Mutating an antibody Fv against an HxlR-type helix-turn-helix protein

The antibody covered a patch of its target made of a helical face, neighbouring strands and an exposed, arginine-rich loop. The target was an HTH hxlR-type domain-containing protein from Hyphomicrobiales, possibly a single domain of it. All structures and effects on binding described here were a prediction model's estimates, not measurements.

Target sequence: MIWEARRQYARMRKWLPAGKEGKVHRPTENGFATAIKMVSGKWKLDIICELGASPRRFGRLRQSIPAISEKMLTQQLRELEADGLVNRKVHPGSPAKVVYSLTESGSTLCAGAEGLCRWGEQFRCSGQPA

Starting antibody: VH: QVQLQESGPGLVKPSETLSLTCTVSGFSINNGYWHWVRQAPGKGLEWLGVIHPFGVTRYNTPFTSRLTISVDTSKNQFSLKLSSVTAADTAVYYCARSVDYALDHWGQGTLVTVSS VL: EIVLTQSPDFQSVTPKEKVTITCRASQSIEYSLHWYQQKPDQSPKLLIKHVSELESGIPSRFSGSGSGTDFTLTINSLEAEDAATYYCQQLYTRLLTFGQGTKLEIK

This is the structural model for those sequences.
């Protein structure tokens, strides 16, 4: 399965046309480029997908993405909040709890990302056929 | 302002398919998750399922074999089909929107009676 | 499936009194609990989201608290128009559930 996905991806990359000037069109000025910029941080899509399932406290997010450092998670969440994709909410209590969730825009992006995830599943590597 | 309006037949015969449409006004259907909820007379709220036009669909467990939710983005509508209905499916059916895990907009509801 | 159990099922209440309705989840749902009001022959209306966030236009006499498995809706000075059925709701997992409802009537 993964070998087949890698072969399919390689053939697909071979089929990507050169742009009008003999290079691939840069997507910096269209809707695709905007989407890519907003999720281009190393962990942003992982965070969006986790929050798509449910709102999470910082610690729960970190547990769900074990390779992320606290510093990186803080930075990525700050950027997502600044881009209007994530809400930060403080719940009263002792101690108070901070919970992150998706905005309306973040939820729509998450739903769109599921389509890309399904497409990408075709290219996952496998050591052995099932 | 987002407005939701359920439409469809108010009477359905047993064993047939219940079919409803929700028309969304004042907002693009691409901006939200769209739910069906029902309420049998004198009973509580029962969630049926949800769709997002970008391909996300989830159904409540008892309904997975009988329920289909679909969306028509060109008409700004989403629909429910519930097959093989019985008297137990008599209820007020609501459409609703969510964007942050809560149902913040609701239709007015439409009563569907399953009877011979 | 996450079961939400409300208490009480029914309460007859006096205007100006404080009313408390509880909702218990069968497992932790952290802060993913929301409250709805449904008046007779009307659609449900979202009152409170994420435990304690009042929706726009909802009177300040309504408040919510709790976390994890135990949640409370409080009406601090009941008004006659608050006679309704109240539901809690969660979407912590992929399956949305409601509590069974709590009906408040005015004495």

Numbering is sequential along each chain, with no antibody scheme applied. Antibody residues are marked heavy or light, and all others belong to the target.

At the start, heavy Tyr33, His52, Phe54 and Val56 gathered around Ala111 on the target helix, while heavy Tyr101 lay against Ser54 and Pro55 in the loop. Light Glu30 and light Tyr92 also met the loop region, and light Tyr31 and light Glu53 reached the strands. This antibody was the first working design, and each trial was built on and compared with the working design of the moment.

Trial 1 made light Y31K in CDR-L1, and the complex showed impaired binding in the prediction. The tyrosine had rested against His91, Lys97 and Val99 on the strands. The variant could not be placed reliably, but lysine plausibly gave up a broad packing surface while bringing a positive charge near the target's Lys97. The tyrosine stayed.

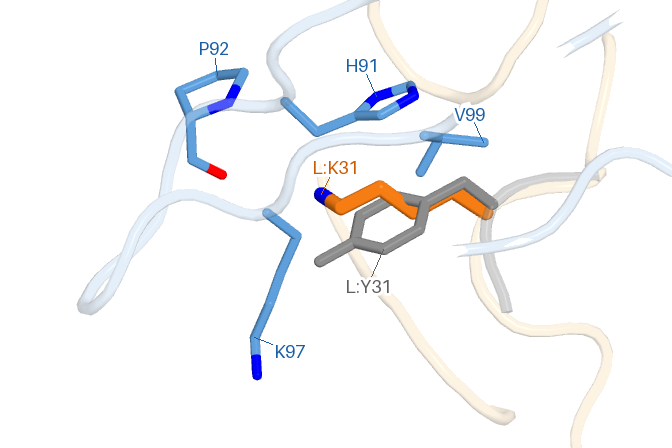
Light Y31K laid onto the earlier design's pose, with the old side chain gray, the new one orange, and target His91, Pro92, Lys97 and Val99 blue. Only one of the repeated predictions is pictured each time, with dashes for its possible hydrogen bonds; the description keeps to bonds found in a majority of the models.

Trial 2 made heavy H52N in CDR-H2, and the computed call was better. Histidine had only packed against Ala111. Asparagine kept that contact and added hydrogen bonds to the Ala111 backbone and to Glu114. Heavy Tyr33 also gained a hydrogen bond to Glu114, though some packing on Ser107 and Thr108 was lost. The compact, neutral amide seemed to suit the polar groups of this helix, and the mutation entered the working design.

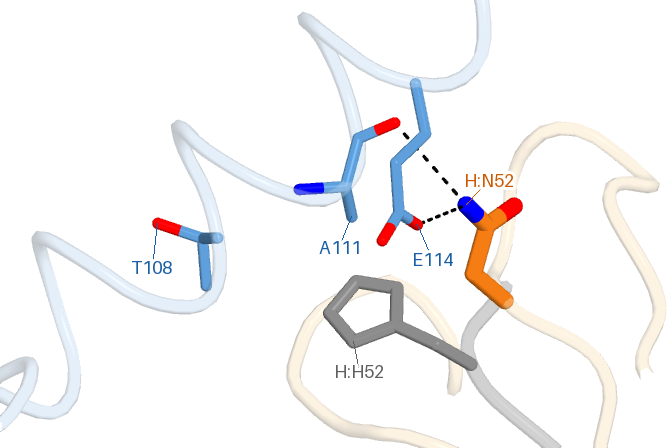
Heavy H52N beside target Thr108, Ala111 and Glu114.

In trial 3, the heavy G55E variant was predicted to bind about equally well. Glutamate preserved this CDR-H2 position's backbone hydrogen bond to Arg118 and added salt bridges with Arg7 and Arg11, while light Tyr92 lost its packing on Ser54. Exposed salt bridges often barely repay the cost of shedding water, which may be why these brought no gain. Glycine was retained.

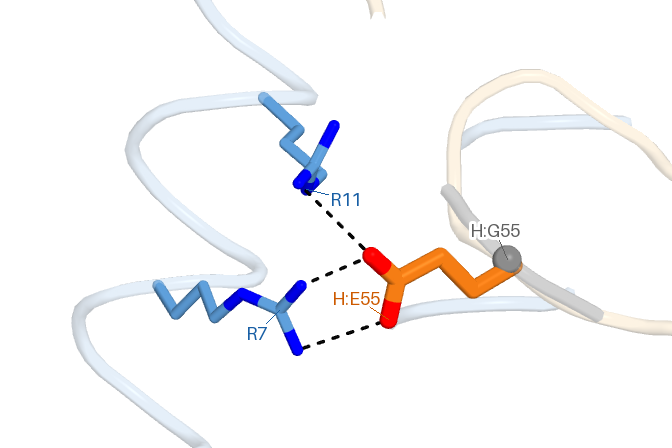
Heavy G55E with target Arg7 and Arg11, the old binder laid onto the new pose.

Following light Y92T in trial 4, the modelled complex showed improved binding. The CDR-L3 tyrosine had packed on Ser54 and made hydrogen bonds to Ser54 and Arg60. Threonine kept only the packing, and light Arg94 lost a hydrogen bond to the Cys49 backbone. The contacts did not explain the improvement, but threonine was carried forward.

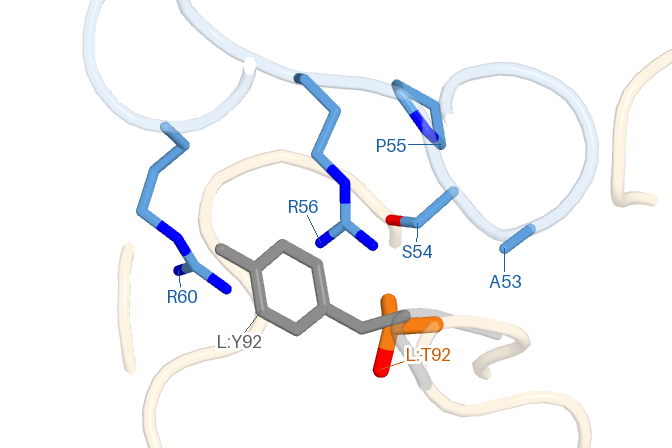
Light Y92T beside target Ala53, Ser54, Pro55, Arg56 and Arg60.

Trial 5 made heavy N52D, and the predicted call was far worse. Asparagine had bonded to both the Ala111 backbone and Glu114, whereas the variant gave no dependable pose. Aspartate has nearly the same shape, but its charged side chain cannot donate hydrogen bonds and would probably repel Glu114. Asparagine stayed.

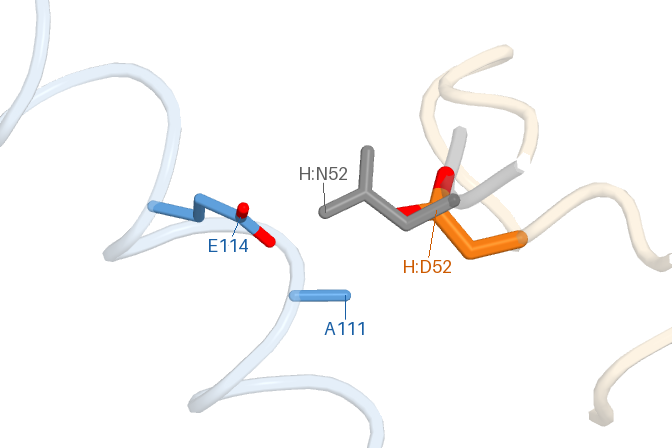
Heavy N52D with target Ala111 and Glu114.

In trial 6, a variant combining heavy R58Y, heavy S98R and light S52E was predicted to bind better. Neither heavy position had held a steady contact before; now heavy Tyr58 brushed Glu114 and heavy Arg98 grazed Gly52. Light position 52 in CDR-L2, already just within reach of Lys89, also skimmed His91. Light Arg94 regained its bond to Cys49, while heavy Val99 lost its contacts with Glu104 and Ser107. An acid near Lys89 may have helped, but no single mutation could be credited. All three joined the working design.

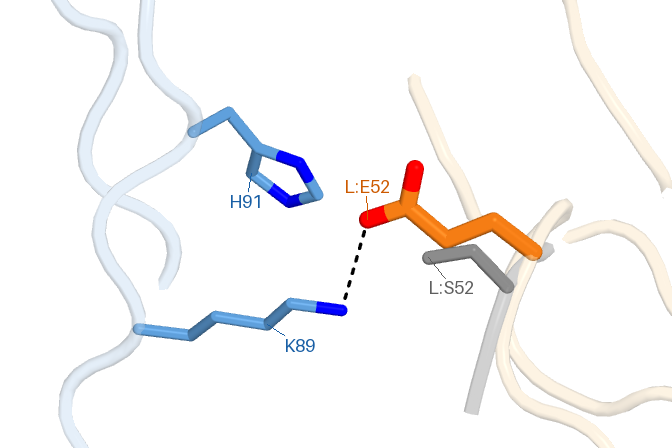
Light S52E beside target Lys89 and His91.

Following heavy N30S, heavy N52D and light T92Y in trial 7, computed binding was severely impaired. Heavy position 30 lost a faint contact with Thr108, while light Tyr92 added hydrogen bonds to Arg56 and Arg60. Heavy Asp52 still packed on Ala111, but lost both hydrogen bonds and sat close to the like-charged Glu114. Heavy Tyr33 also let go of Ala111 and Glu114 and bonded to the Ser107 backbone. Given trial 5, aspartate was the likeliest cause. None of the three was kept.

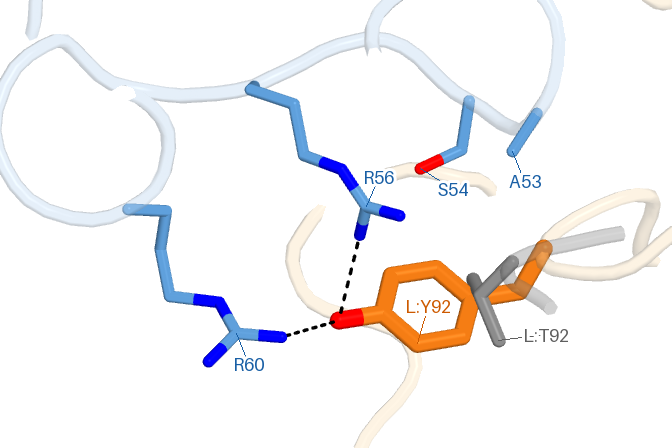
Light T92Y with target Ala53, Ser54, Arg56 and Arg60.

Trial 8 made light E30W in CDR-L1, and the modelled call was worse. Glutamate had packed on Arg57 and hydrogen-bonded to its backbone. Tryptophan lay against Arg57 and Lys97 without that bond, and light Tyr31 lost its own contact with Lys97. This basic patch seemed better served by an acid than by a bulky ring, and glutamate remained.

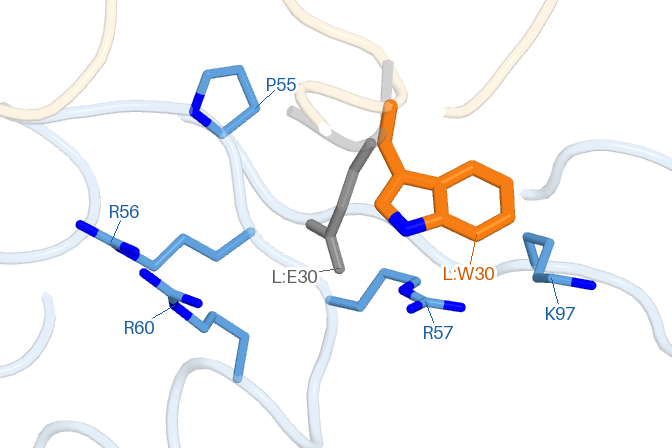
Light E30W among target Pro55, Arg56, Arg57, Arg60 and Lys97.

In trial 9, the variant with light S32G and light T92Y probably bound better, going by the prediction. Light Ser32 had skimmed Ser54 and Pro55, and glycine skimmed only Ser54. Where threonine had touched just Ser54, light Tyr92 also packed on Arg56 and formed hydrogen bonds with Arg56 and Arg60. Heavy Tyr101 gained packing on Ala53, and light Glu30 on Arg60. Since threonine had beaten tyrosine in trial 4, the ring's value appeared to depend on its surroundings. Glycine may have made room for it, but was never tested alone. Both mutations were carried forward.

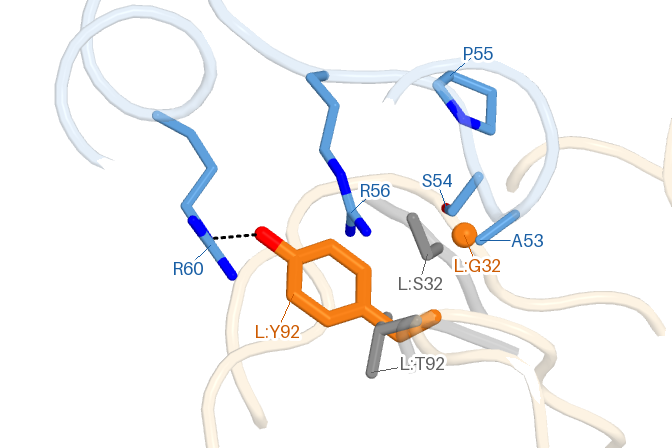
Light T92Y and light S32G beside target Ala53, Ser54, Pro55, Arg56 and Arg60.

Following heavy Y101K in trial 10, the complex showed greatly impaired binding in the model. This CDR-H3 tyrosine had hydrogen-bonded to the backbones of Leu51 and Leu102 while packing against Ala53, Ser54, Pro55 and Ser101. No trustworthy pose emerged for the variant. A flexible, charged lysine presumably could not replace a rigid ring with a well-placed hydroxyl, and the working design was unchanged.

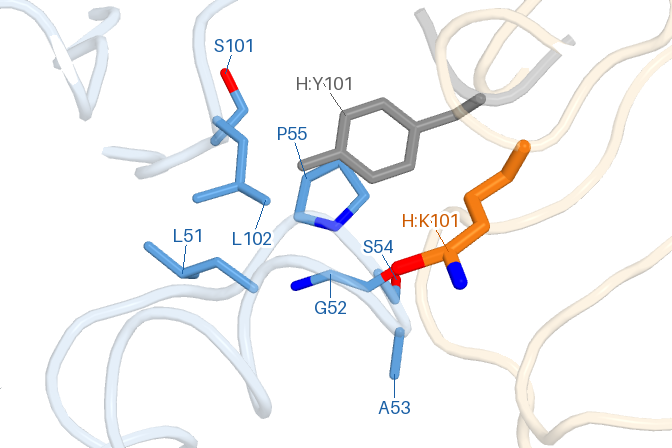
Heavy Y101K with target Leu51 through Pro55, Ser101 and Leu102.

Trial 11 combined heavy P53Y, heavy V56Q and heavy R98G, and the computed call was far worse. Heavy Val56 had packed on Glu114 and Arg118, while heavy Pro53 and heavy Arg98 had only grazed Ala111 and Gly52, respectively. The new contacts were too uncertain to read. Removing a proline and adding a glycine may have loosened two binding loops, but the three effects could not be separated. The set was dropped.

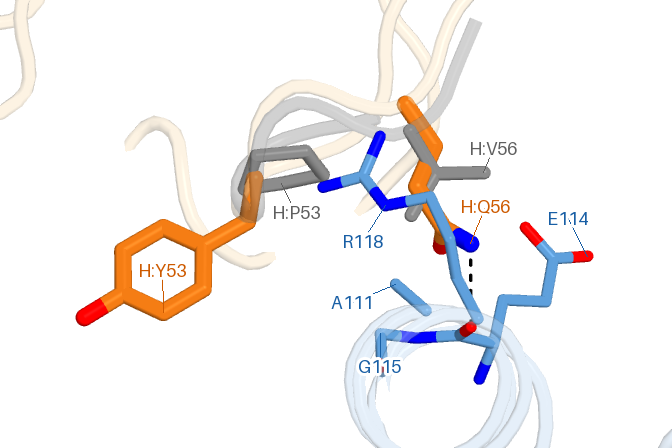
Heavy V56Q and heavy P53Y beside target Ala111, Glu114, Gly115 and Arg118.

In trial 12, the variant with heavy N52V and light E52N was predicted to bind far worse. Valine kept the packing on Ala111 but neither of asparagine's hydrogen bonds, and heavy Tyr33 and heavy Val56 both lost hold of Glu114. Light Glu52 had by now formed a salt bridge with Lys89, whereas its replacement made no lasting contact. Either loss could have mattered, and new heavy-chain contacts with Ser107 and Ala111 apparently did not compensate. Neither mutation was kept.

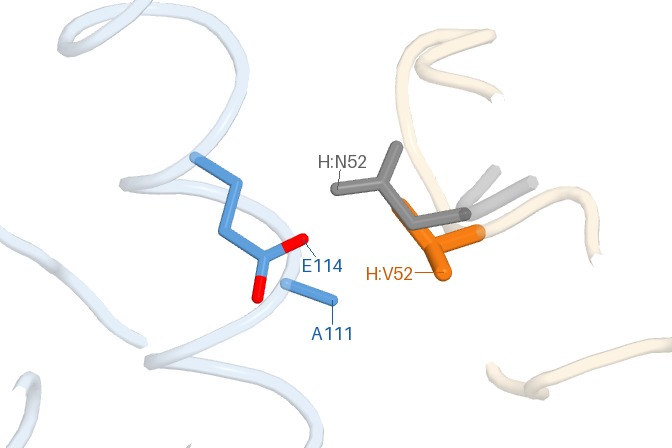
Heavy N52V with target Ala111 and Glu114.

Following heavy Y101R and light L91F in trial 13, modelled binding fell steeply. Heavy Tyr101 had been closely fitted against the target loop, while light Leu91 had merely brushed Ala53 and Ser54. The variant had no reliable placement. The parallel with trial 10 pointed to the loss of tyrosine, although the phenylalanine may have contributed. The working design stood.

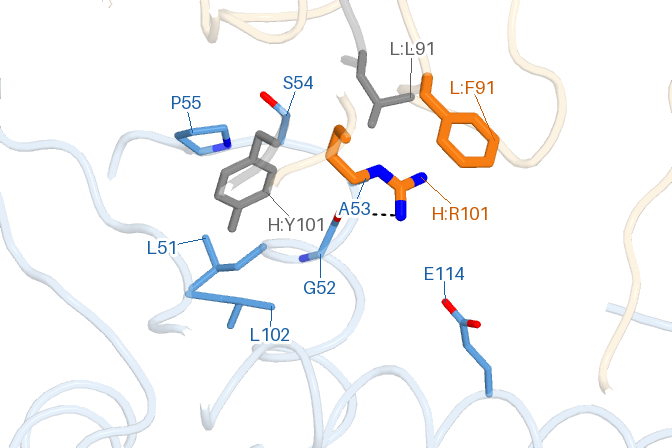
Heavy Y101R and light L91F with target Leu51 through Pro55, Leu102 and Glu114.

Trial 14 made heavy N31S in CDR-H1, and the predicted call was worse. Asparagine had only just reached Thr108, and the shorter serine held no steady contact. So small a difference hardly explained the result. Asparagine was retained.

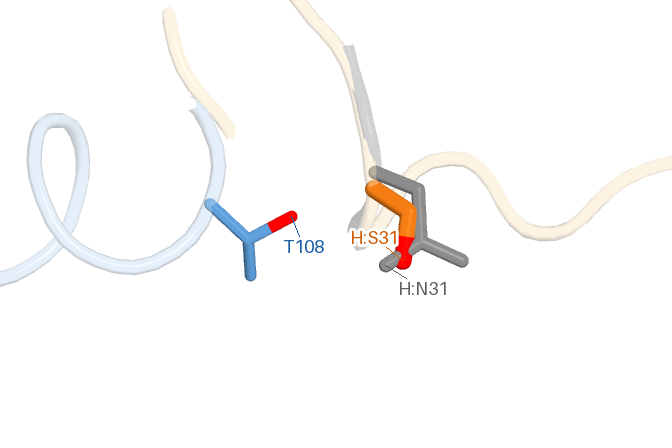
Heavy N31S beside target Thr108.

In trial 15, the variant with heavy N52Y and light E52Y was expected to bind far worse. The old residues had supplied hydrogen bonds to Ala111 and Glu114 and a salt bridge to Lys89, and the new ones could not be positioned with confidence. As in trial 12, losing these polar pairings was a plausible cause, perhaps compounded here by bulk. Both mutations were set aside.

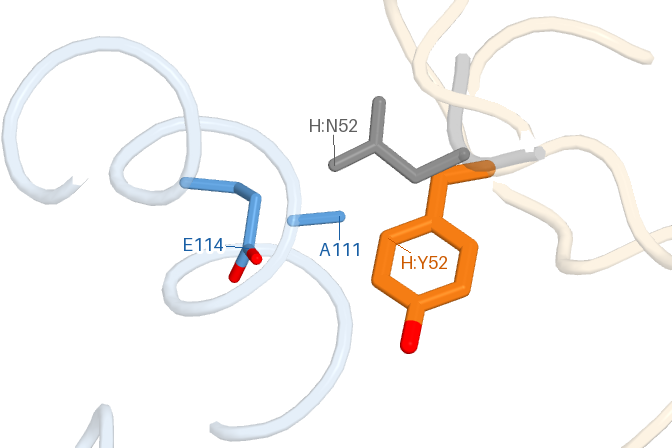
Heavy N52Y with target Ala111 and Glu114.

The best design overall was the one from trial 9, which ranked far above the start in predicted binding and had a confidently modelled interface. It carried heavy H52N, R58Y and S98R together with light S32G and S52E, while light position 92 had returned to tyrosine.

Final antibody: VH: QVQLQESGPGLVKPSETLSLTCTVSGFSINNGYWHWVRQAPGKGLEWLGVINPFGVTYYNTPFTSRLTISVDTSKNQFSLKLSSVTAADTAVYYCARRVDYALDHWGQGTLVTVSS VL: EIVLTQSPDFQSVTPKEKVTITCRASQSIEYGLHWYQQKPDQSPKLLIKHVEELESGIPSRFSGSGSGTDFTLTINSLEAEDAATYYCQQLYTRLLTFGQGTKLEIK

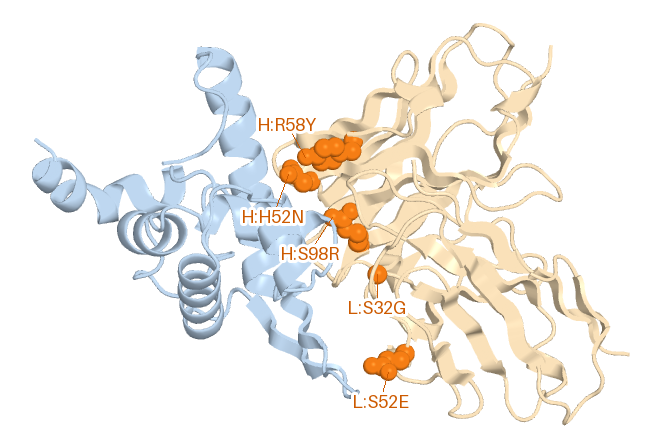
The whole final complex, with the target pale blue, the binder pale orange and the side chains that differ from the start as orange spheres.

On the target helix, the predictions favored a small, neutral hydrogen-bond donor at heavy position 52. Asparagine there worked with heavy Tyr33 to engage Ala111 and Glu114, flanked by packing from heavy Phe54 and heavy Val56. At the target loop, they favored tyrosine at heavy position 101, with its ring packed and its hydroxyl available to the target backbone. Light Tyr92 was favored only in combination with light Gly32. Across the basic residues and strands, they favored light Glu30 near Arg57 and Arg60, an aromatic ring at light position 31, and a design with acids at light positions 52 and 53 facing Lys89.

The predictions disfavored an acid at heavy position 52 beside Glu114, and variants carrying valine or tyrosine there also fared badly, though neither was tested alone. They likewise disfavored positive charges in place of heavy Tyr101 or light Tyr31, tryptophan at light position 30, and serine at heavy position 31. Extra contacts alone did not ensure better predicted binding, which seemed to depend more on matching each side chain's charge, shape and hydrogen bonding to the surface it faced.